The target is a NIF system FeS cluster assembly NifU C-terminal domain-containing protein from Candidatus Uhrbacteria, possibly a single domain of it: MDARLQIEEGIAHLKPILASAGRAIDVVEVATPKAVIRLSGFCGGCACSDSYKQGLRDLIAERCPELTDISFIEV

The starting binder is a nanobody: EVQLVESGGGLVQPGGSLRLSCAASGFTISDYYMAWFRQAPGKEREFVAESTSGGIKFYGASVVGRFTMSRDDSKNTVYLQMNSLRAEDTAVYYCAALRSSSEDGEYEYWGQGTLVTVSS

Modelled complex:
């Protein structure tokens, strides 16, 4: 399965949950070994933002181990 | 027959702790994302926590740092450790399951809930 689809499938159910709190996670780019993820509406550098970044790195490592360079854009 | 059965709810004072359990039967949780939701009277259901099939955790902003979810696949059970409880944590807590391969993202199984009351 396509690496982008693997990530999107793993986070699809979180999107409406986050949207109700004014937050979003979007897959911006997937070009092996790199992935760029956008976090919107999180407070940058807070425990919640850092927790989600780590969770997403772990999820990607589990589902798409070929993606080793994970970057986040916080808006 | 598929069932999720929550237990461990009760009355607790503010600042206290409580541990909820959710025992699954009729399916094995190893292929499922497991989650906790809660619903307070007059409010919409709120996401509390989730554990992916691989044990990756996500938390709602209102509980992060206070609640910890865990899973024990060998016992087909998930837990929610709730610390530093506040009056606003009062709700019926529901366990839910989502097959990890699901494309639509809709939780497939729901428990009947356990009541947690935080009152001084």
């Amino acid at each position: 399965m396509d690496a982008r689809l693997q990530i999107e499938e793993g986070i699809a159910h979180l999107k409406p949950i986050l949207a109700s709190a004014g937050r979003a996670i979007d897959v911006v780019e997937v070009a092996t070994p790199k992935a760029v993820i956008r976090l919107s509406g999180f407070c940058g550098g807070c425990a919640c933002s850092d927790s989600y970044k780590q969770g997403l790195r772990d999820l990607i490592a589990e589902r798409c181990p070929e993606l080793t360079d994970i970057s986040f854009i916080e808006v | 027959e598929v069932q999720l059965v929550e237990s461990g709810g009760g009355l607790v004072q503010p600042g206290g702790s409580l541990r909820l359990s959710c025992a699954a039967s009729g399916f094995t949780i190893s292929d499922y994302y497991m989650a906790w939701f809660r619903q307070a009277p007059g409010k919409e259901r709120e996401f509390v926590a989730e554990s992916t099939s691989g044990g990756i955790k996500f938390y709602g902003a209102s509980v992060v740092g206070r609640f910890t979810m865990s899973r024990d696949d060998s016992k087909n059970t998930v837990y929610l450790q709730m610390n530093s409880l506040r009056a606003e944590d009062t709700a019926v807590y529901y366990c839910a399951a989502l097959r990890s391969s699901s494309e639509d993202g809709e939780y497939e199984y729901w428990g009947q809930g356990t009541l947690v009351t935080v009152s001084s």

The site is mostly helical. One side includes target E9, G10, H13, L14 and I17, and the other runs from target A47 to R63. Residues are numbered sequentially along each chain, without an antibody numbering scheme.

All structures and binding effects here come from computation, not experiment. Each candidate is made from the current lead, initially the starting nanobody, and compared with it.

## Proline at 58

What does F58P do in the binder's CDR2 loop? The predicted effect is negative. Binder F58 rests against target L14, Y52, G55 and L56, a largely nonpolar patch suited to an aromatic ring. Proline has less reach and constrains the backbone, and either could explain why this candidate cannot be placed reliably on the target.

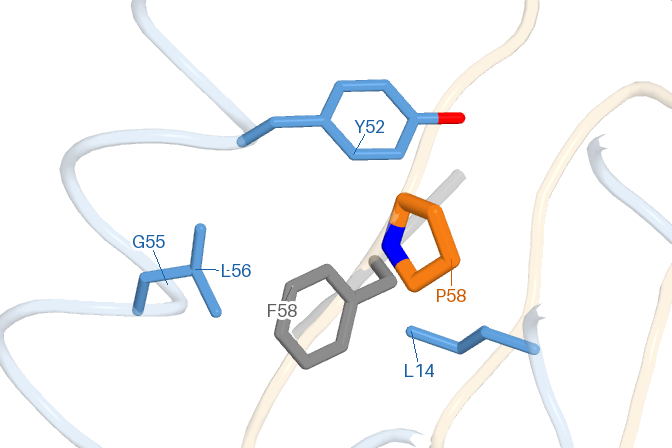
Binder edit F58P beside target L14, Y52, G55 and L56, with the old side chain gray, the new one orange and target residues blue. Dashes in these pictures mark polar contacts in a single prediction; the text follows the consensus of the predictions, so the two can differ.

## Charges at 58 and 101

How does F58R fare together with S101D in CDR3? The pair is predicted to bind more weakly. Binder S101 had no stable contact to lose, whereas R58 would bring a charge to the patch around target L14 and L56. That is a plausible cost, but the binding arrangement is uncertain and neither edit is isolated.

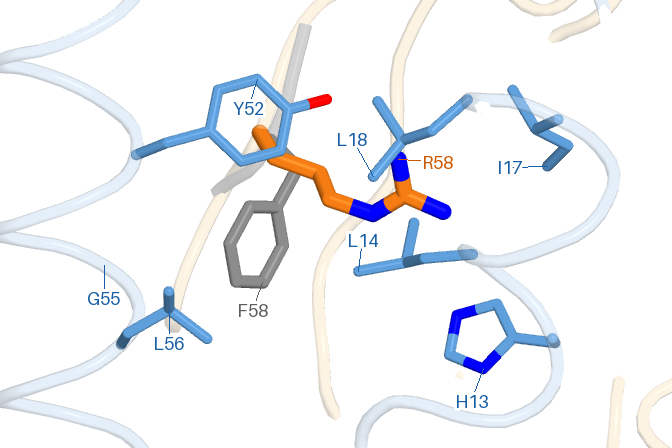
F58R laid onto the earlier pose, near target L14, I17, Y52 and L56.

## Glutamine at 107

What happens with Y107Q in CDR3? It comes out behind in the prediction. Binder Y107 lies against target H13, and glutamine replaces its ring with a flexible amide. No dependable model of the complex emerges, so the lost ring contact cannot be established as the cause.

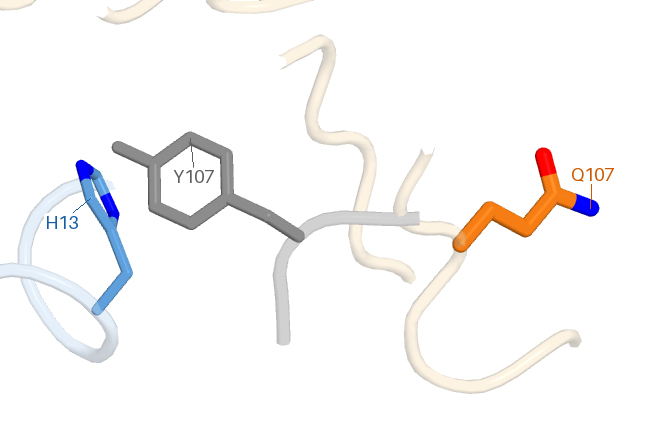
Y107Q laid onto the earlier pose, beside target H13.

## Smaller side chains at 33 and 58

What comes of combining Y33A in CDR1 with F58V? Together they are predicted to diminish binding. Binder Y33 leans on target H13, while F58 covers the patch around target L14. Alanine and valine are nonpolar but may be too small to fill those spaces. With the docking unresolved, the blame cannot be divided.

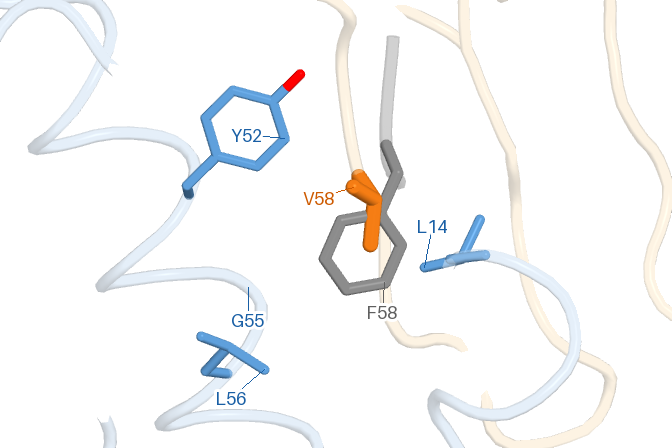
F58V with target L14, Y52, G55 and L56.

## Valine at 59

Does Y59V in CDR2 change the picture? Predicted binding stays about the same. Binder Y59 makes a backbone hydrogen bond to target Y52, while valine only grazes target S51 and Y52. The design seems to tolerate that loss, and the lead keeps its tyrosine.

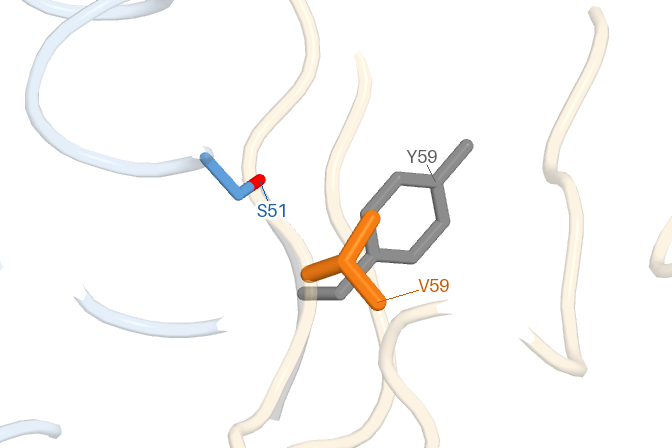
Y59V beside target S51.

## Glutamine at 105

What is the effect of G105Q in CDR3? The prediction is essentially unchanged. Binder G105 just brushes target H13, and the longer glutamine settles against target A12 and H13. Added contact does not always bring an advantage, and the edit is not kept.

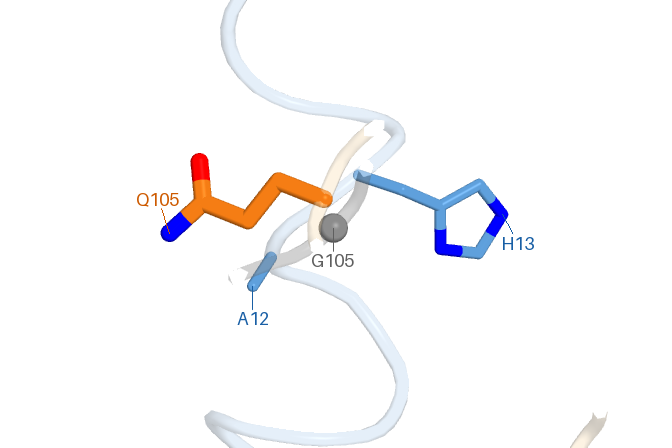
G105Q with target A12 and H13.

## Edits at 54 and 104

How do G54E in CDR2 and D104G in CDR3 perform together? This candidate is predicted to bind more tightly and becomes the current lead, with both edits carried forward. Binder G54 hardly reached target E62, but glutamate lies against it and forms a salt bridge with target R63.

Binder D104 had no lasting contact, and G104 only skims target A12. Binder E50 also gains contact with target L14. The new pairing of opposite charges is the likeliest explanation, although the two edits are not separated.

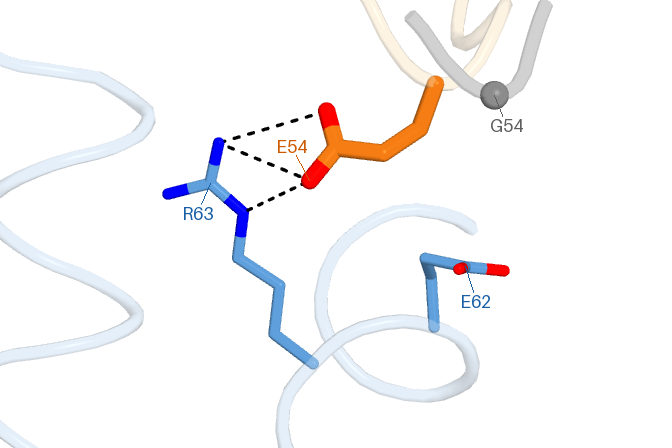
G54E with target E62 and R63.

## Edits at 33 and 54

Where does Y33R with E54W leave the design? It falls far behind in the prediction. In the current lead, binder Y33 touches target H13 and hydrogen-bonds to target R63, the salt-bridge partner of binder E54. Arginine could repel R63, and tryptophan has no charge to pair with it. Either might matter, since the candidate has no trustworthy bound structure to inspect.

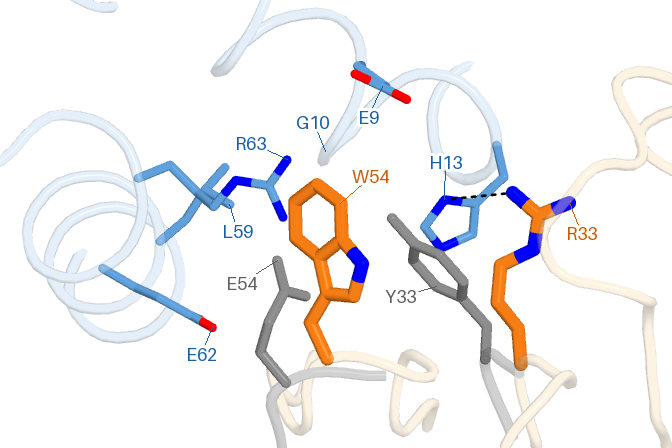
Y33R and E54W near target E9, H13, E62 and R63.

## Tyrosine at 57

What does K57Y do in CDR2? Its predicted effect is neutral. Lysine and tyrosine alike make only glancing contact with target G55, which suggests that this binder side chain contributes little. The current lead stays as it is.

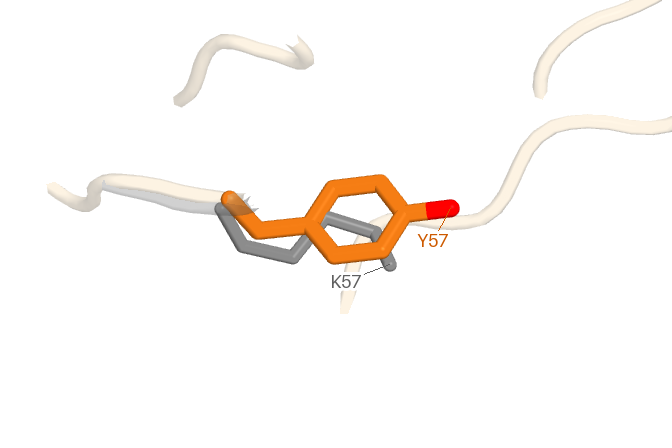
K57Y, with no target residue close enough to be drawn.

## Valine at 56

What follows from I56V in CDR2? The edit is predicted to boost binding and joins the current lead. Valine, one carbon smaller, keeps the isoleucine's contacts with target G55, D58 and L59 but gives up target E62. Meanwhile, binder F47 in the framework gains contact with target L14. The smaller side chain may let the nanobody seat more snugly.

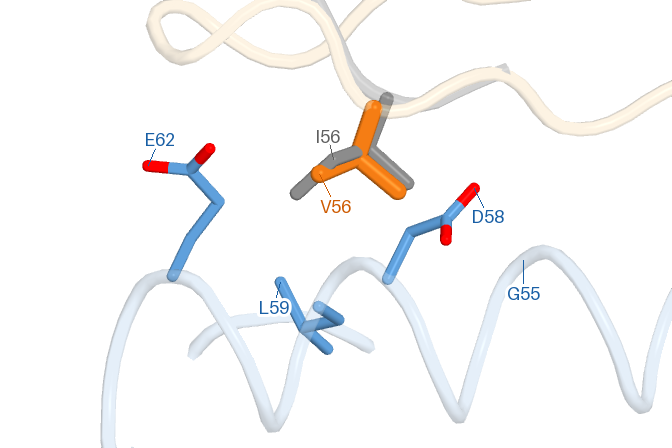
I56V with target G55, D58, L59 and E62.

## Arginine at 54

How does the charge reversal E54R play out? The predicted effect is strongly negative. Binder R54 still lies against target E62 and now forms a salt bridge with it, replacing the one to target R63. However, binder F47 and E50 both lose contact with target L14. Salt bridges are evidently not interchangeable here, perhaps because changing partners shifts the binder away from that leucine.

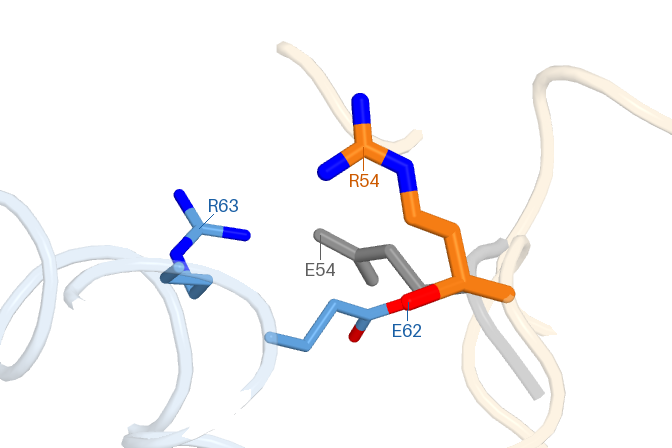
E54R with target E62 and R63.

## Edits at 54 and 106

What if E54R is accompanied by E106D in CDR3? This pair is predicted to bind much more weakly. Binder R54 again pairs with target E62, and the same contacts with target L14 vanish. Binder position 106 has no regular partner with either acid. Since E54R alone behaves similarly, it probably accounts for the drop.

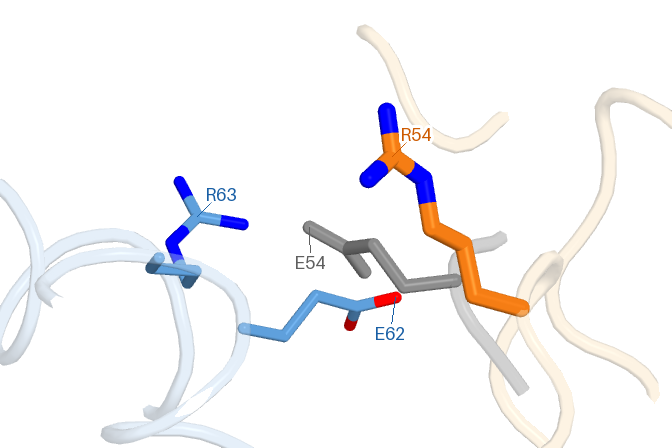
E54R beside target E62 and R63, in the candidate that also carries E106D.

## Histidine at 56

How does V56H compare? It is predicted to diminish binding sharply. Binder V56 fits against target G55, D58 and L59, where a glycine lets a partner come close to the helix. Histidine's wider, polar ring may not fit a spot that accepts valine and isoleucine, though the model gives no firm placement to confirm this.

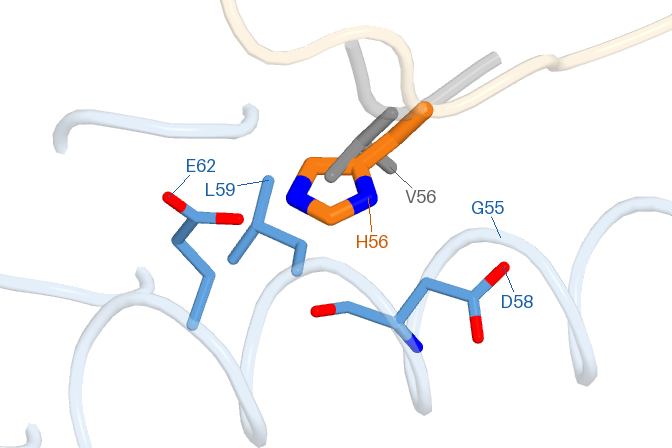
V56H with target G55, D58, L59 and E62.

## Edits at 106 and 107

What do E106D and Y107N do together in CDR3? They come out ahead in the prediction, and both pass into the current lead. Neither new residue holds a stable target contact, so the touch between binder Y107 and target H13 is gone. Binder E50 also loses its packing and hydrogen bond with H13.

In exchange, binder Y33 hydrogen-bonds to target E9, including its backbone, and rests on target G10. Binder E103 no longer sits near the like charge of E9. The gain seems to come from this rearrangement, with neither edit isolated. Set beside Y107Q, it shows that removing the ring can go either way, depending on the replacement or its context.

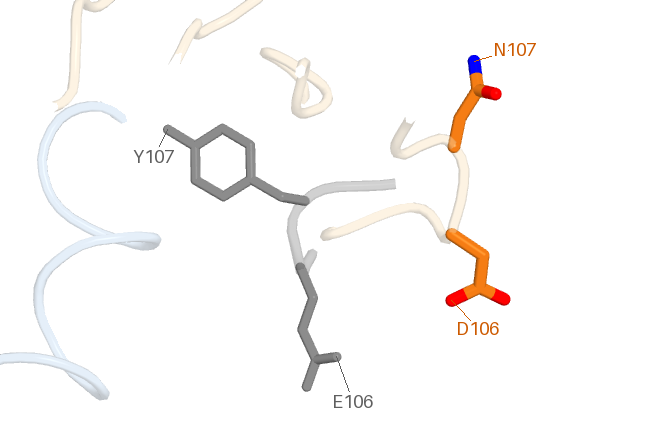
Y107N and E106D, with the old binder laid onto the new pose and no target residue close enough to be drawn.

## Edits at 54 and 104 revisited

What happens when E54G is paired with G104S? The predicted effect is heavily negative, and the binding arrangement becomes uncertain. Glycine removes the side chain that lay against target E62 and R63 and formed the salt bridge. Binder G104 had no persistent contact, so E54G is the likelier cause, although serine could also alter the shape of CDR3.

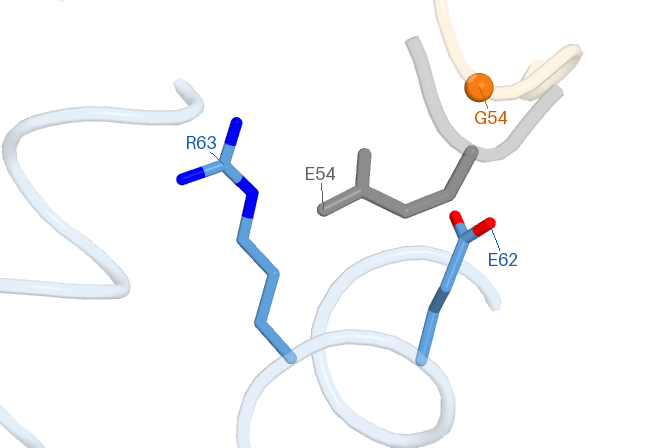
E54G with target E62 and R63.

## Tyrosine at 103

Does E103Y in CDR3 make a difference? The prediction shows no appreciable change. Binder E103 is already clear of target E9, and neither it nor tyrosine engages the target consistently. There seems to be little repulsion left to relieve, and the edit is not adopted.

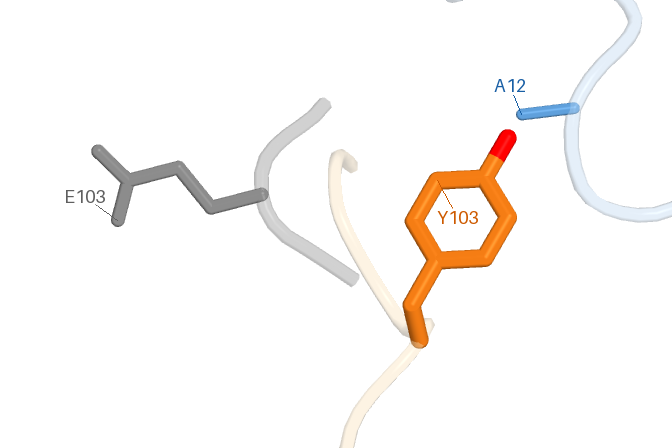
E103Y near target A12, with the old binder laid onto the new pose.

## Edits at 52 and 99

How do T52S in CDR2 and R99D in CDR3 fare? The candidate is predicted to bind far more weakly and has no reliable docked position. Binder T52 lightly touches target G10, L59 and R63, and binder R99 makes a backbone hydrogen bond to target H13. Serine drops a methyl group, while aspartate reverses a charge and might disturb the loop. The contacts do not reveal which matters more.

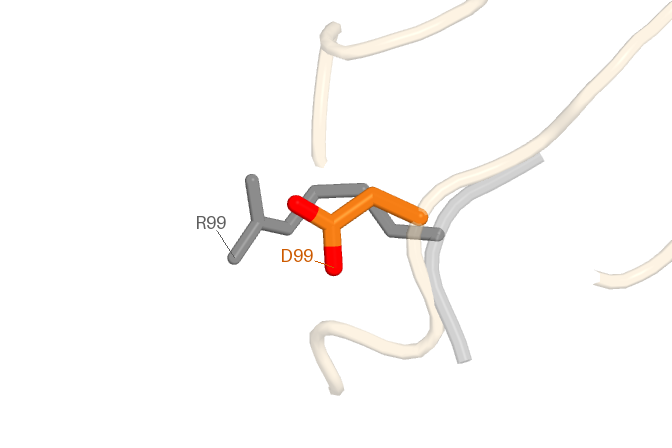
R99D laid onto the earlier pose, with no target residue close enough to be drawn.

## Proline at 53

What does S53P bring to CDR2? The predicted effect is positive, and this candidate becomes the current lead. Serine and proline both only graze target R63. Elsewhere, binder S102 gains a hydrogen bond to target E9, while binder Y33 loses one but keeps its bond to the E9 backbone. Proline may steady the loop next to binder E54, though the contacts do not show this directly.

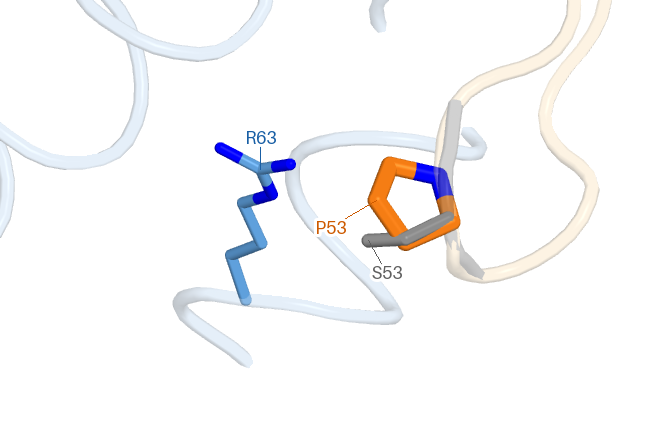
S53P beside target R63.

## Valine at 59 revisited

How does Y59V behave in the current lead? This time it comes out behind in the prediction and is set aside. As before, the backbone hydrogen bond to target Y52 gives way to faint contact with target S51 and Y52. Binder V56 gains contact with target E62, which may signal a shift in seating. An edit tolerated in one design can carry a cost in another.

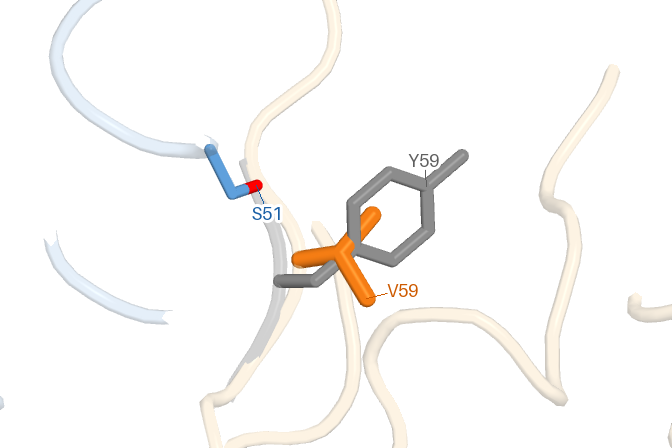
Y59V next to target S51.

## What the predictions favor

The best design overall carries S53P, G54E, I56V, D104G, E106D and Y107N. It comes out far ahead of the start in the prediction, with a confidently modelled interface: EVQLVESGGGLVQPGGSLRLSCAASGFTISDYYMAWFRQAPGKEREFVAESTPEGVKFYGASVVGRFTMSRDDSKNTVYLQMNSLRAEDTAVYYCAALRSSSEGGDNEYWGQGTLVTVSS

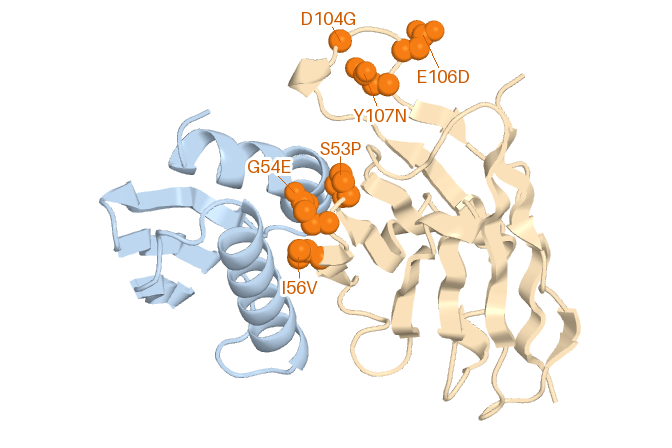
The whole final complex, with the target pale blue, the binder pale orange and side chains that differ from the start as orange spheres.

The predictions favor nonpolar cover for the middle of the site. Binder F58 lies on target L14, Y52 and G55, F47 on target L14 and I17, and F37 on I17. Binder V56 supplies a compact, branched side chain against target G55, D58 and L59, while framework A61 and V64 reach target C48.

Polar contacts flank this core. The models favor glutamate at binder 54, paired with target R63 and preceded by proline. Binder Y33 combines ring packing on target G10 and H13 with hydrogen bonds to target R63 and the E9 backbone. Binder S100 and S102 offer small hydrogen-bonding side chains to target E9, L98 rests on target H13, and R99 and Y59 make backbone hydrogen bonds to target H13 and Y52, respectively.

The predictions argue against arginine at binder 54, histidine at 56, proline at 58 and, in the final design, valine at 59. Other replacements of binder F58 and E54, and those of Y33, T52 and R99, appear only in paired edits that fall behind, so they call for caution. The larger side chains tried at binder 57, 103 and 105 bring no predicted gain.